Design review: a nanobody against a proteasome assembly chaperone family protein

The target is a proteasome assembly chaperone family protein from Candidatus Bathyarchaeota archaeon, and the binder is a nanobody; residues are numbered sequentially along each chain shown.

Target sequence: MSVKEVFIKKFDKTIYLTLFEIENAVFAFFHEGKVKLGTLALSIPKTIEPNISSVLIGDKFIVTARILAEKLALKFNKIAFASIALDDDEATLLKVSIELLNKI

Starting nanobody, the first template: QVQLVESGGGLVQAGGSLRLACIASGRTDKLLLTAWFRQAPGKEREFVAAIIMLLDRTYYGESVKGRFTISRDNAKNTVYLQMNRLKPEDTAVYFCAATTSLSYRYASPSAYSFWGQGTQVTVSS

A model of the two together, with the target as the first chain:
Amino acid sequence: MSVKEVFIKKFDKTIYLTLFEIENAVFAFFHEGKVKLGTLALSIPKTIEPNISSVLIGDKFIVTARILAEKLALKFNKIAFASIALDDDEATLLKVSIELLNKI
Amino acid sequence: QVQLVESGGGLVQAGGSLRLACIASGRTDKLLLTAWFRQAPGKEREFVAAIIMLLDRTYYGESVKGRFTISRDNAKNTVYLQMNRLKPEDTAVYFCAATTSLSYRYASPSAYSFWGQGTQVTVSS
């Protein structure tokens, strides 16, 4: 098991990505402050639609959560879980999340 | 506030091509999803294509898949619709629409907060 943490400073707050990698899966937590669970999506490492990803918990930013899980699954070639516990407009949230993904 | 202006419509023969542009102005930094819809006389508005502004993730209506391509140029605040192998059935007013949030209902007009005035595309036999 490995743990990585990266961050970006935005105005007066810091946004983190905490990544846990195990043999056959990755778990990514996008958060402010301490690591916490938000809207949770999972994806398998495939590119062909349909239904490569699903939302398991939560009702905010569900499309973004699925997109991030899909990108993580492809990046690591593993089943991927993405948790979004951010409170921002969705365009800013997505932009920061993509930047964080590029740091790992 | 966001304003959307469509351009590039016109008359074209069947089998031809047109490229539509949707230019956004105003508070465009929060736009996340932009789409094209079309409406033929007496019909309901039909979803054509959508793109996520920060990614090259795209969605297409079944009737245009493989023939139309949606793309973006964020530096110009412009979204394009390349329409190839046009058919008389593609004749419609094409509307650009945009919104600040993502939705699984991207094919529904109700998902979009901002709309252009439309541009006419006419495909002759």
């Amino acid at each position: 098991m490995s743990v990585k943490e990266v961050f970006i400073k935005k105005f007066d707050k810091t946004i983190y990505l905490t990544l846990f990698e195990i043999e056959n899966a990755v778990f990514a937590f996008f958060h402010e402050g301490k690591v916490k669970l938000g809207t949770l999506a999972l994806s398998i490492p495939k590119t062909i639609e349909p239904n490569i990803s699903s939302v398991l918990i939560g009702d905010k930013f569900i499309v973004t959560a699925r997109i991030l899980a899909e990108k993580l699954a492809l990046k690591f070639n593993k089943i991927a879980f993405a948790s979004i516990a951010l409170d921002d407009d969705e365009a800013t949230l997505l932009k920061v999340s993509i930047e964080l993904l590029n740091k790992i | 506030q966001v304003q959307l202006v469509e351009s590039g419509g016109g008359l074209v023969q069947a089998g031809g091509s047109l490229r539509l542009a949707c230019i956004a102005s105003g508070r465009t930094d929060k736009l996340l999803l932009t789409a094209w819809f079309r409406q033929a006389p007496g019909k309901e508005r039909e979803f054509v294509a959508a793109i996520i502004m920060l990614l090259d993730r795209t969605y297409y209506g079944e009737s245009v898949k493989g023939r139309f391509t949606i793309s973006r140029d964020n530096a110009k605040n412009t979204v394009y619709l390349q329409m190839n192998r046009l058919k008389p059935e593609d004749t419609a007013v094409y509307f650009c629409a945009a919104t600040t949030s993502l939705s699984y209902r991207y094919a529904s007009p109700s998902a979009y907060s901002f709309w252009g005035q439309g541009t006419q595309v006419t495909v002759s036999s």

Every structure and every binding outcome below is computed, and no laboratory measurement of affinity stands behind any of them.

The first variant carries p.Tyr104Pro, in the third CDR loop, and the change is predicted to improve binding to the target. In the template, Tyr104 lies against the target's Ile62, Val63 and Arg66 and hydrogen-bonds to Arg66. Pro104 gives up everything at Arg66 but stays against Ile62 and Val63. A plausible reading is that a small, nonpolar side chain suits these two nonpolar residues well enough to outweigh the lost hydrogen bond. Pro104 is carried forward into the template.

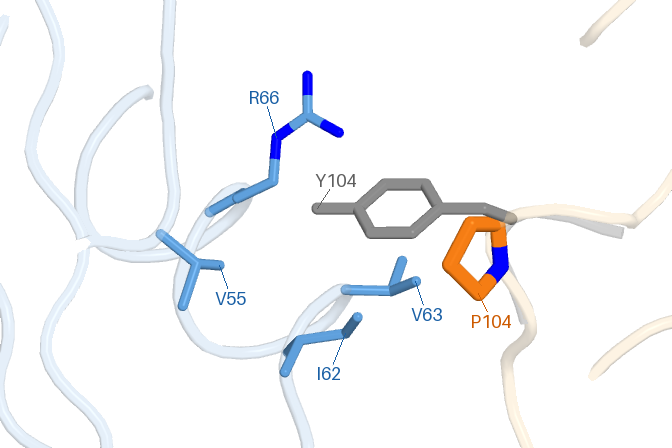
Close-up of p.Tyr104Pro, with the old side chain in gray, the new one in orange and the target's Val55, Ile62, Val63 and Arg66 in blue. Dashes in these pictures mark polar contacts in a single prediction; only those that persist from model to model count as bonds in the text.

Next comes p.Thr100Arg + p.Leu102Lys, two changes in the third CDR loop. Judged against the template, this variant's predicted hold on the target is far looser. In the template, Thr100 only grazes the target's Glu90, while Leu102 sits against Val63 and Glu90 and its backbone hydrogen-bonds to Glu90. With both changes in place, the model no longer settles on a trustworthy placement for the binder, so none of these contacts can be relied on. A charged lysine is probably a poor replacement for leucine beside nonpolar Val63, though the pair does not show which change does the damage. The template stays as it was.

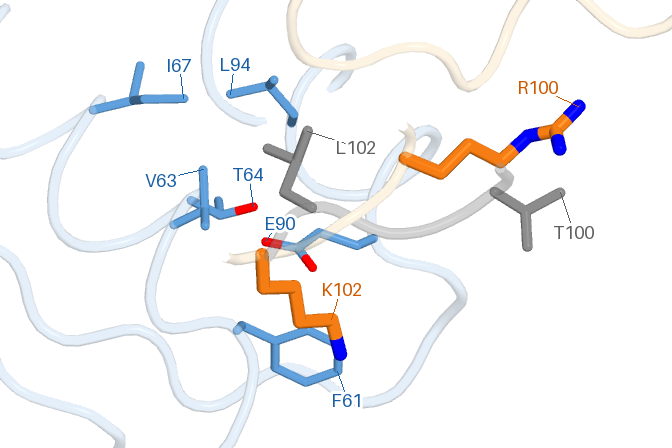
Close-up of p.Thr100Arg + p.Leu102Lys, with the target's Phe61, Val63, Thr64, Ile67, Glu90 and Leu94.

The third variant is p.Leu54Trp + p.Leu102Glu, which pairs a change in the second CDR loop with one in the third. As far as binding the target goes, it is predicted to be strongly detrimental. Leu54 in the template rests on the target's Ala91, Leu94 and Lys95, and Leu102 holds its place at Val63 and Glu90. Neither new side chain has a dependable position in the model. Glu102 would bring a negative charge close to the target's own Glu90, which likely counts against it, but the bulk of Trp54 may contribute too. Neither change is kept.

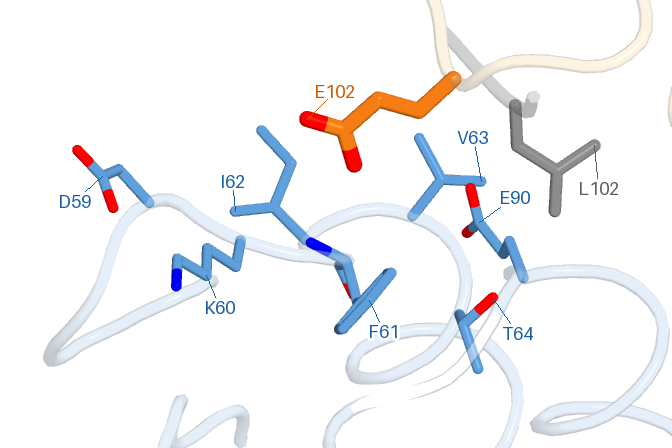
Close-up of p.Leu102Glu, laid onto the earlier design's pose, with the target's Asp59, Lys60, Phe61, Ile62, Val63, Thr64 and Glu90.

A single change in the second CDR loop follows, p.Leu54Ile, and it appears to have no real effect on predicted binding to the target. Leu54 touches the target's Ala91, Leu94 and Lys95; Ile54 keeps Leu94 and Lys95 and lets go of Ala91. Leucine and isoleucine are alike in size and nonpolar character, which probably explains why the exchange matters so little. The template keeps Leu54.

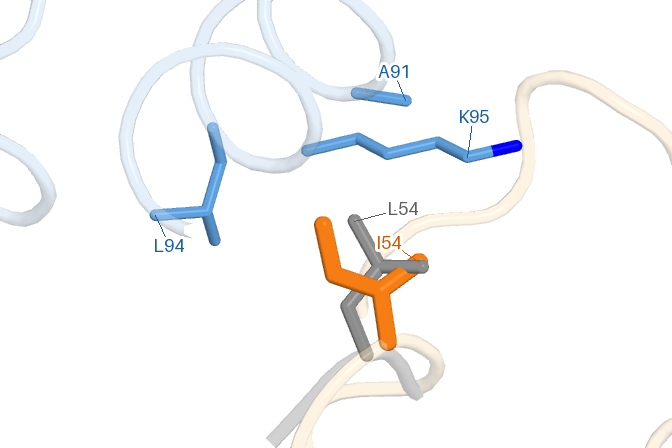
Close-up of p.Leu54Ile, with the target's Ala91, Leu94 and Lys95.

In the next variant, p.Leu55Asp + p.Leu102Ile, one change falls in the second CDR loop and one in the third. Set beside the template, its modelled hold on the target is far looser. Leu55 lies against the target's Ile67 and Ile98. Asp55 stays by Ile67, loses Ile98 and forms a salt bridge with Lys71. Ile102 keeps all that Leu102 had, including the backbone hydrogen bond to Glu90. The contacts therefore point towards position 55, where a charged side chain replaces a nonpolar one between nonpolar neighbours, and the new salt bridge seems not to make up for it. That remains an inference, since the two changes are not tested apart here. The template is unchanged.

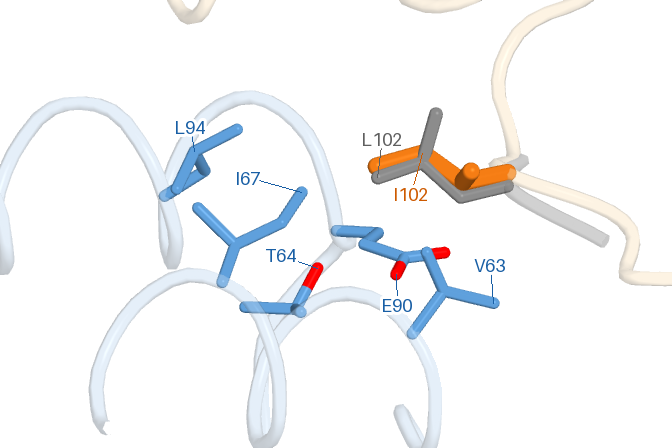
Close-up of p.Leu102Ile, with the target's Val63, Thr64, Ile67, Glu90 and Leu94.

Now the first and third CDR loops change together, in p.Leu32Tyr + p.Pro104Glu. For binding the target, the pair is predicted to be strongly detrimental. In the template, Leu32 rests on the target's Glu90 and Ala91, and Pro104 on Ile62 and Val63. The variant leaves the model without a reliable placement, so the new side chains cannot be assigned contacts. Charged Glu104 is a likely misfit against two nonpolar residues, while Tyr32 is larger and more polar than the leucine it replaces; either could be at fault. Leu32 and Pro104 both remain.

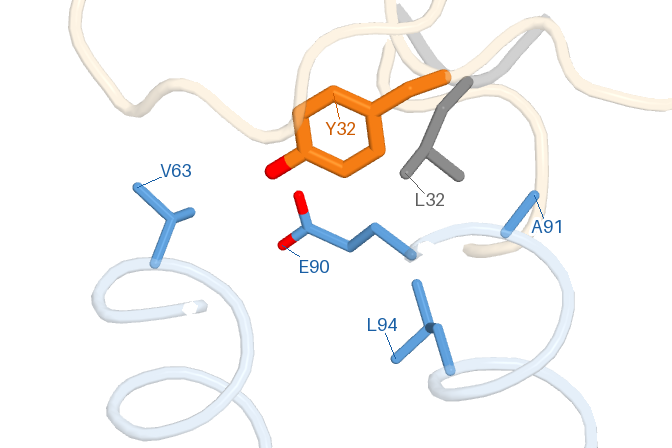
Close-up of p.Leu32Tyr, laid onto the earlier design's pose, with the target's Val63, Glu90, Ala91 and Leu94.

The variant p.Lys30Arg + p.Leu54Val changes the first and second CDR loops, and by prediction it appears to have next to no effect on binding to the target. Lys30 touches the target's Asp89, forms a salt bridge with it and hydrogen-bonds to Thr92. Arg30 keeps the salt bridge but not the hydrogen bond. Val54 stays on Leu94 and Lys95 without Ala91, and the unchanged Leu55 loses its contact with Ile67. Since both changes preserve the character of the side chain, positive at 30 and nonpolar at 54, a near-level result is reasonable despite the small losses. The template is not altered.

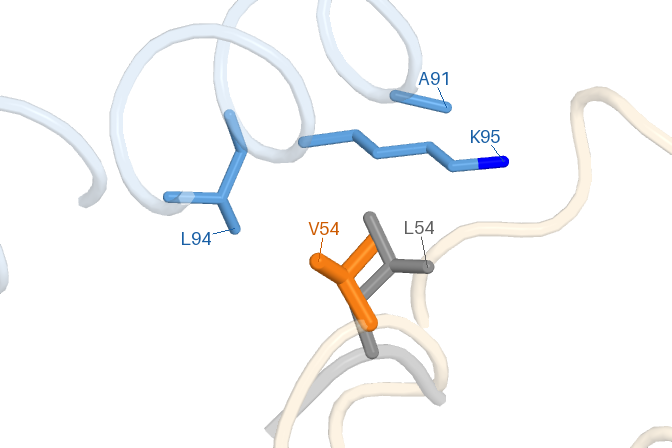
Close-up of p.Leu54Val, with the target's Ala91, Leu94 and Lys95.

Two residues at the margin of the interface change in p.Ile52Arg + p.Ser103Leu, one in the second CDR loop and one in the third. Against the template, the variant's expected hold on the target is far looser. Ile52 makes only slight contact with the target's Ile67 and Leu94, and Ser103 only slight contact with Val63, yet the model loses its confident placement when both are replaced. Arg52 would put a large, charged side chain near nonpolar residues, which may be the cause, but the contacts do not settle how much each change matters. Neither is carried forward.

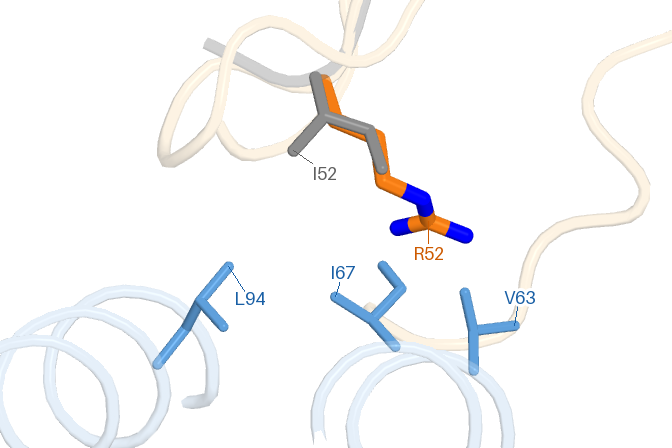
Close-up of p.Ile52Arg, laid onto the earlier design's pose, with the target's Val63, Ile67 and Leu94.

Two neighbours in the second CDR loop change together in p.Leu54Tyr + p.Leu55Val. As far as binding the target goes, the pair is predicted to be beneficial. Leu54 rests on the target's Ala91, Leu94 and Lys95, and Tyr54 keeps Ala91 and Lys95. Leu55 lies on Ile67 and Ile98; Val55 keeps Ile98 and takes up Leu94 in place of Ile67. Contact with Leu94 thus passes from one residue to the other. Perhaps the larger, aromatic tyrosine and the smaller valine share this surface better than two leucines do, but the gain belongs to the pair. Both changes enter the template.

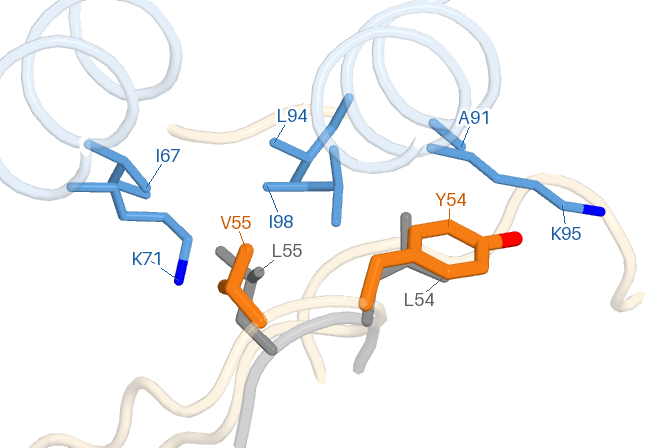
Close-up of p.Leu54Tyr + p.Leu55Val, with the target's Ile67, Lys71, Ala91, Leu94, Lys95 and Ile98.

The variant p.Leu32Ile + p.Thr99Ala has one change in the first CDR loop and one in the third, and together they appear to improve predicted binding to the target. Leu32 touches the target's Glu90 and Ala91; Ile32 keeps both and adds Leu94. Tyr54 also gains contact with Leu94, while Lys30 loses its hydrogen bond to Thr92. Residue 99 has no steady contact with the target before or after. The extra nonpolar contact at Leu94 is a plausible source of the gain, though a share for Ala99 cannot be excluded. Both Ile32 and Ala99 join the template.

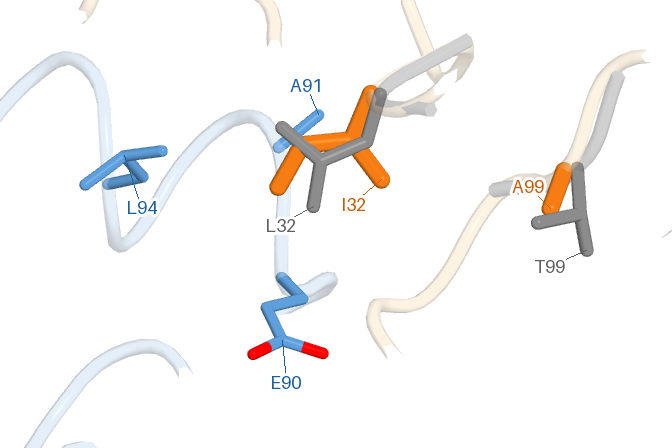
Close-up of p.Leu32Ile + p.Thr99Ala, with the target's Glu90, Ala91 and Leu94.

In p.Lys30Arg + p.Arg57Ile, the first and second CDR loops change. The variant's predicted hold on the target is looser than the template's. Lys30 lies against the target's Asp89 in a salt bridge; Arg30 stays close, but the salt bridge is gone. Arg57 touches Ile48 and forms a salt bridge with Glu70, whereas Ile57 lies on Ile67 instead. Elsewhere, Val55 gains Lys71 and Tyr54 loses Leu94. An uncharged isoleucine cannot pair with Glu70, which probably accounts for part of the loss. The template keeps Lys30 and Arg57.

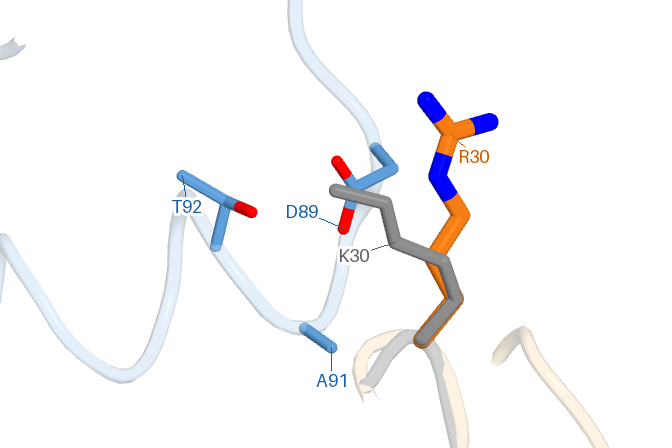
Close-up of p.Lys30Arg, with the target's Asp89, Ala91 and Thr92.

Here p.Lys30Arg stands alone, and as far as binding the target goes it is predicted to be close to neutral. Arg30 lies against the target's Asp89 and keeps the salt bridge, just as Lys30 does. Both side chains are positively charged, so the likeness is unsurprising. The result also bears on the previous variant: arginine at 30 is not costly by itself, which shifts suspicion to the loss of Arg57, or to the two changes acting together. Lys30 stays in the template.

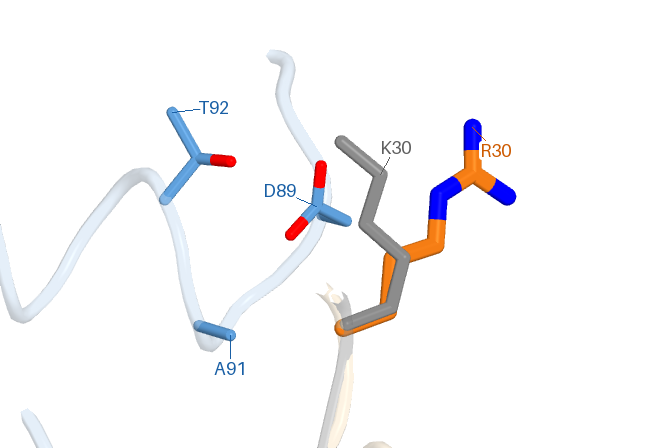
Close-up of p.Lys30Arg as a single change, with the target's Asp89, Ala91 and Thr92.

The third CDR loop takes a single change in p.Leu102Asp, which appears to impair predicted binding to the target severely. Leu102 touches the target's Val63 and Glu90, and its backbone hydrogen-bonds to Glu90. With Asp102, the model finds no placement it can stand behind. Because nothing else differs, the loss belongs to this change. A charged side chain is likely a poor match for nonpolar Val63, and a negative one has the target's Glu90 nearby as well. Leu102 is retained.

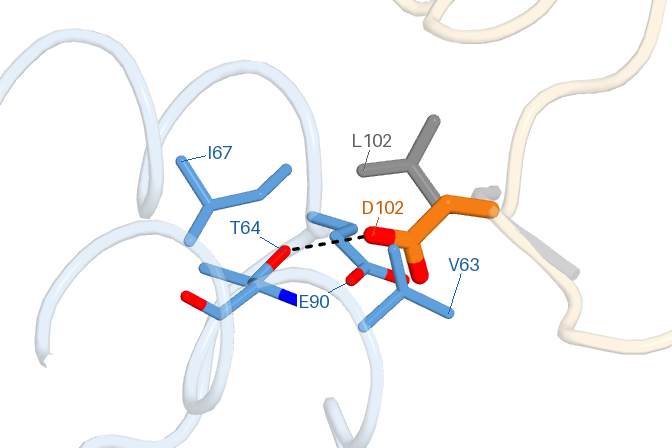
Close-up of p.Leu102Asp, with the target's Val63, Thr64, Ile67 and Glu90.

Close by in the same loop, p.Thr100Lys is tried alone. Measured against the template, its modelled hold on the target is neither clearly firmer nor clearly looser. Thr100 makes only fleeting contact with the target's Glu90, and so does Lys100. Lysine's positive charge might be expected to favour Glu90, but no salt bridge appears, which fits the flat result. Lys30 does pick up a hydrogen bond to Thr92, without visible benefit overall. Thr100 stays.

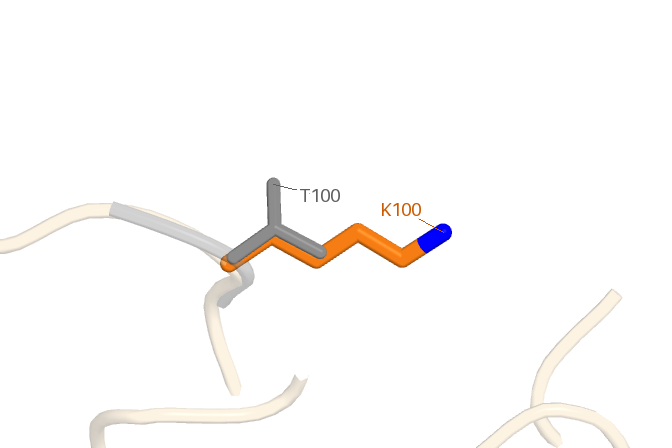
Close-up of p.Thr100Lys, where no target residue is close enough to be drawn.

The variant p.Ile32Leu + p.Arg57Thr changes the first and second CDR loops, and for binding the target it is predicted to be strongly detrimental. Leu32 touches the same target residues as Ile32: Glu90, Ala91 and Leu94. At 57 the difference is plain, since Arg57 has its salt bridge with Glu70 and its contact with Ile48, while Thr57 merely grazes Ile67. Tyr54 also loses Ala91 and Leu94, and Val55 gains Lys71. The missing charge at 57 is the likelier cause, although the return to leucine at 32 may add to it. The template is left alone.

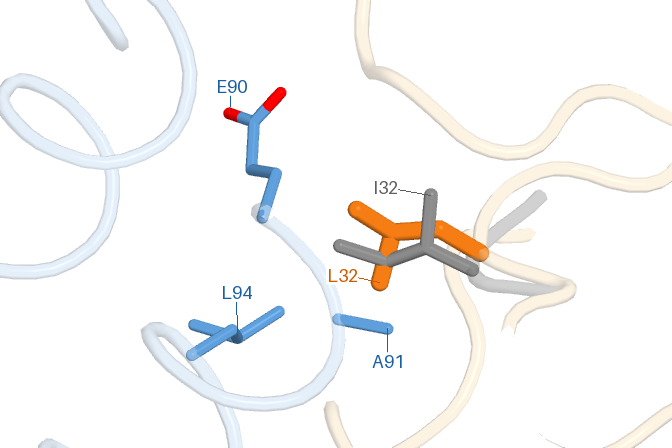
Close-up of p.Ile32Leu, with the target's Glu90, Ala91 and Leu94.

Next, p.Lys30Asn + p.Val55Leu again touches the first and second CDR loops, and it appears to impair predicted binding to the target. Lys30 has a salt bridge with the target's Asp89; Asn30 still touches Asp89 but, being uncharged, cannot form one. Leu55 keeps Val55's contacts with Leu94 and Ile98 and adds Ile67, so the contacts show no loss there. The missing charge at 30 is the more natural explanation, but the pair leaves it unproven. Neither change is adopted.

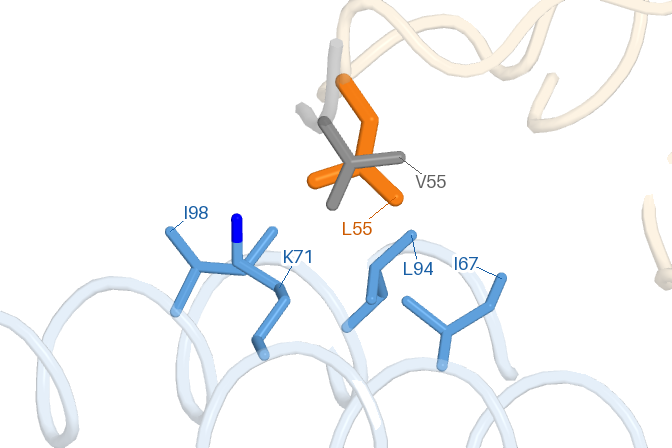
Close-up of p.Val55Leu, with the target's Ile67, Lys71, Leu94 and Ile98.

The variant p.Ser101Glu + p.Leu102Asp places two negative charges side by side in the third CDR loop. Compared with the template, its predicted hold on the target is far looser. Ser101 only skims the target's Glu90, while Leu102 has its contacts with Val63 and Glu90 and the backbone hydrogen bond. The model again gives no dependable placement. Asp102 alone has already proved enough to cause this in the predictions, so what Glu101 adds cannot be judged, though another negative charge near Glu90 is unlikely to help. The template stands.

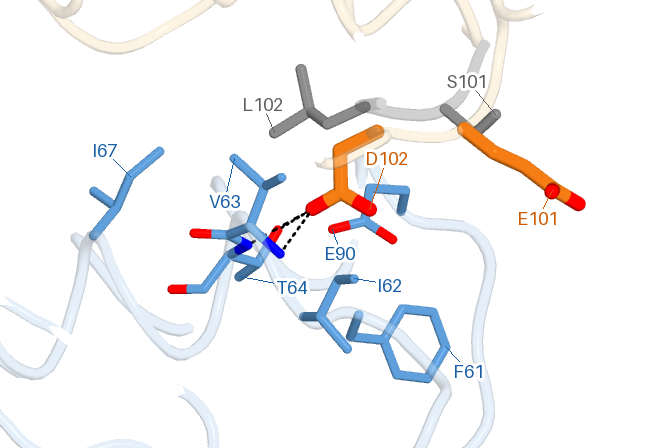
Close-up of p.Ser101Glu + p.Leu102Asp, with the target's Phe61, Ile62, Val63, Thr64, Ile67 and Glu90.

The best design overall is therefore the template formed by p.Leu32Ile + p.Thr99Ala, which also carries p.Leu54Tyr, p.Leu55Val and p.Tyr104Pro. It is predicted to bind far better than the starting nanobody, and its modelled interface is confident.

Final design: QVQLVESGGGLVQAGGSLRLACIASGRTDKLILTAWFRQAPGKEREFVAAIIMYVDRTYYGESVKGRFTISRDNAKNTVYLQMNRLKPEDTAVYFCAAATSLSPRYASPSAYSFWGQGTQVTVSS

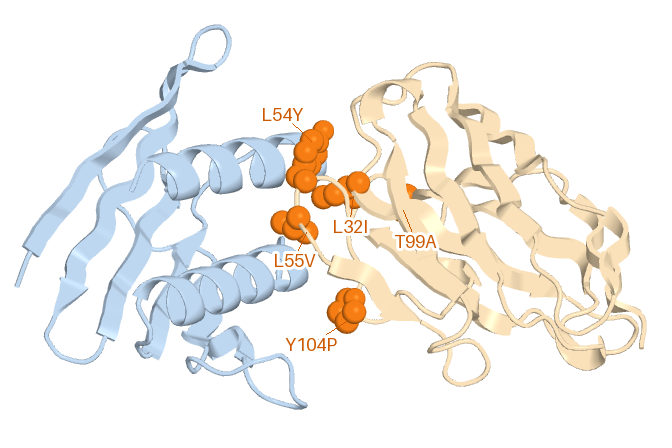
The whole final complex, with the target in pale blue, the binder in pale orange and the side chains that differ from the start as orange spheres.

What the predictions favor for this target is a nonpolar centre flanked by positive charges. The clearest requirement is Leu102, which meets the target's Val63 and Glu90: aspartate fails there even alone, and lysine and glutamate fail in company. Isoleucine keeps the contacts but is tried only in a variant that does badly, so leucine is the safer choice. Around the target's Ala91, Leu94 and Ile98, the binder does best with Ile32, Tyr54 and Val55. Position 54 is forgiving of leucine and isoleucine, and of valine in a pair; tyrosine's advantage is seen only alongside Val55. At 55, a nonpolar side chain looks preferable to aspartate, with the caveat that aspartate is never tested alone. Pro104, beside Ile62 and Val63, is favored over tyrosine by a direct comparison.

At the edges, the binder wants positive charge. Arg57 faces the target's Glu70, and both variants that replace it with an uncharged residue do worse, though each carries a second change. Position 30 faces Asp89 and accepts lysine or arginine about equally, while asparagine appears only in a weaker pair. Position 100 offers little to gain from lysine. The main things to avoid are a charged side chain at 102 and, with less certainty, the loss of positive charge at 57 or 30, or a charged residue at 52, 55 or 104.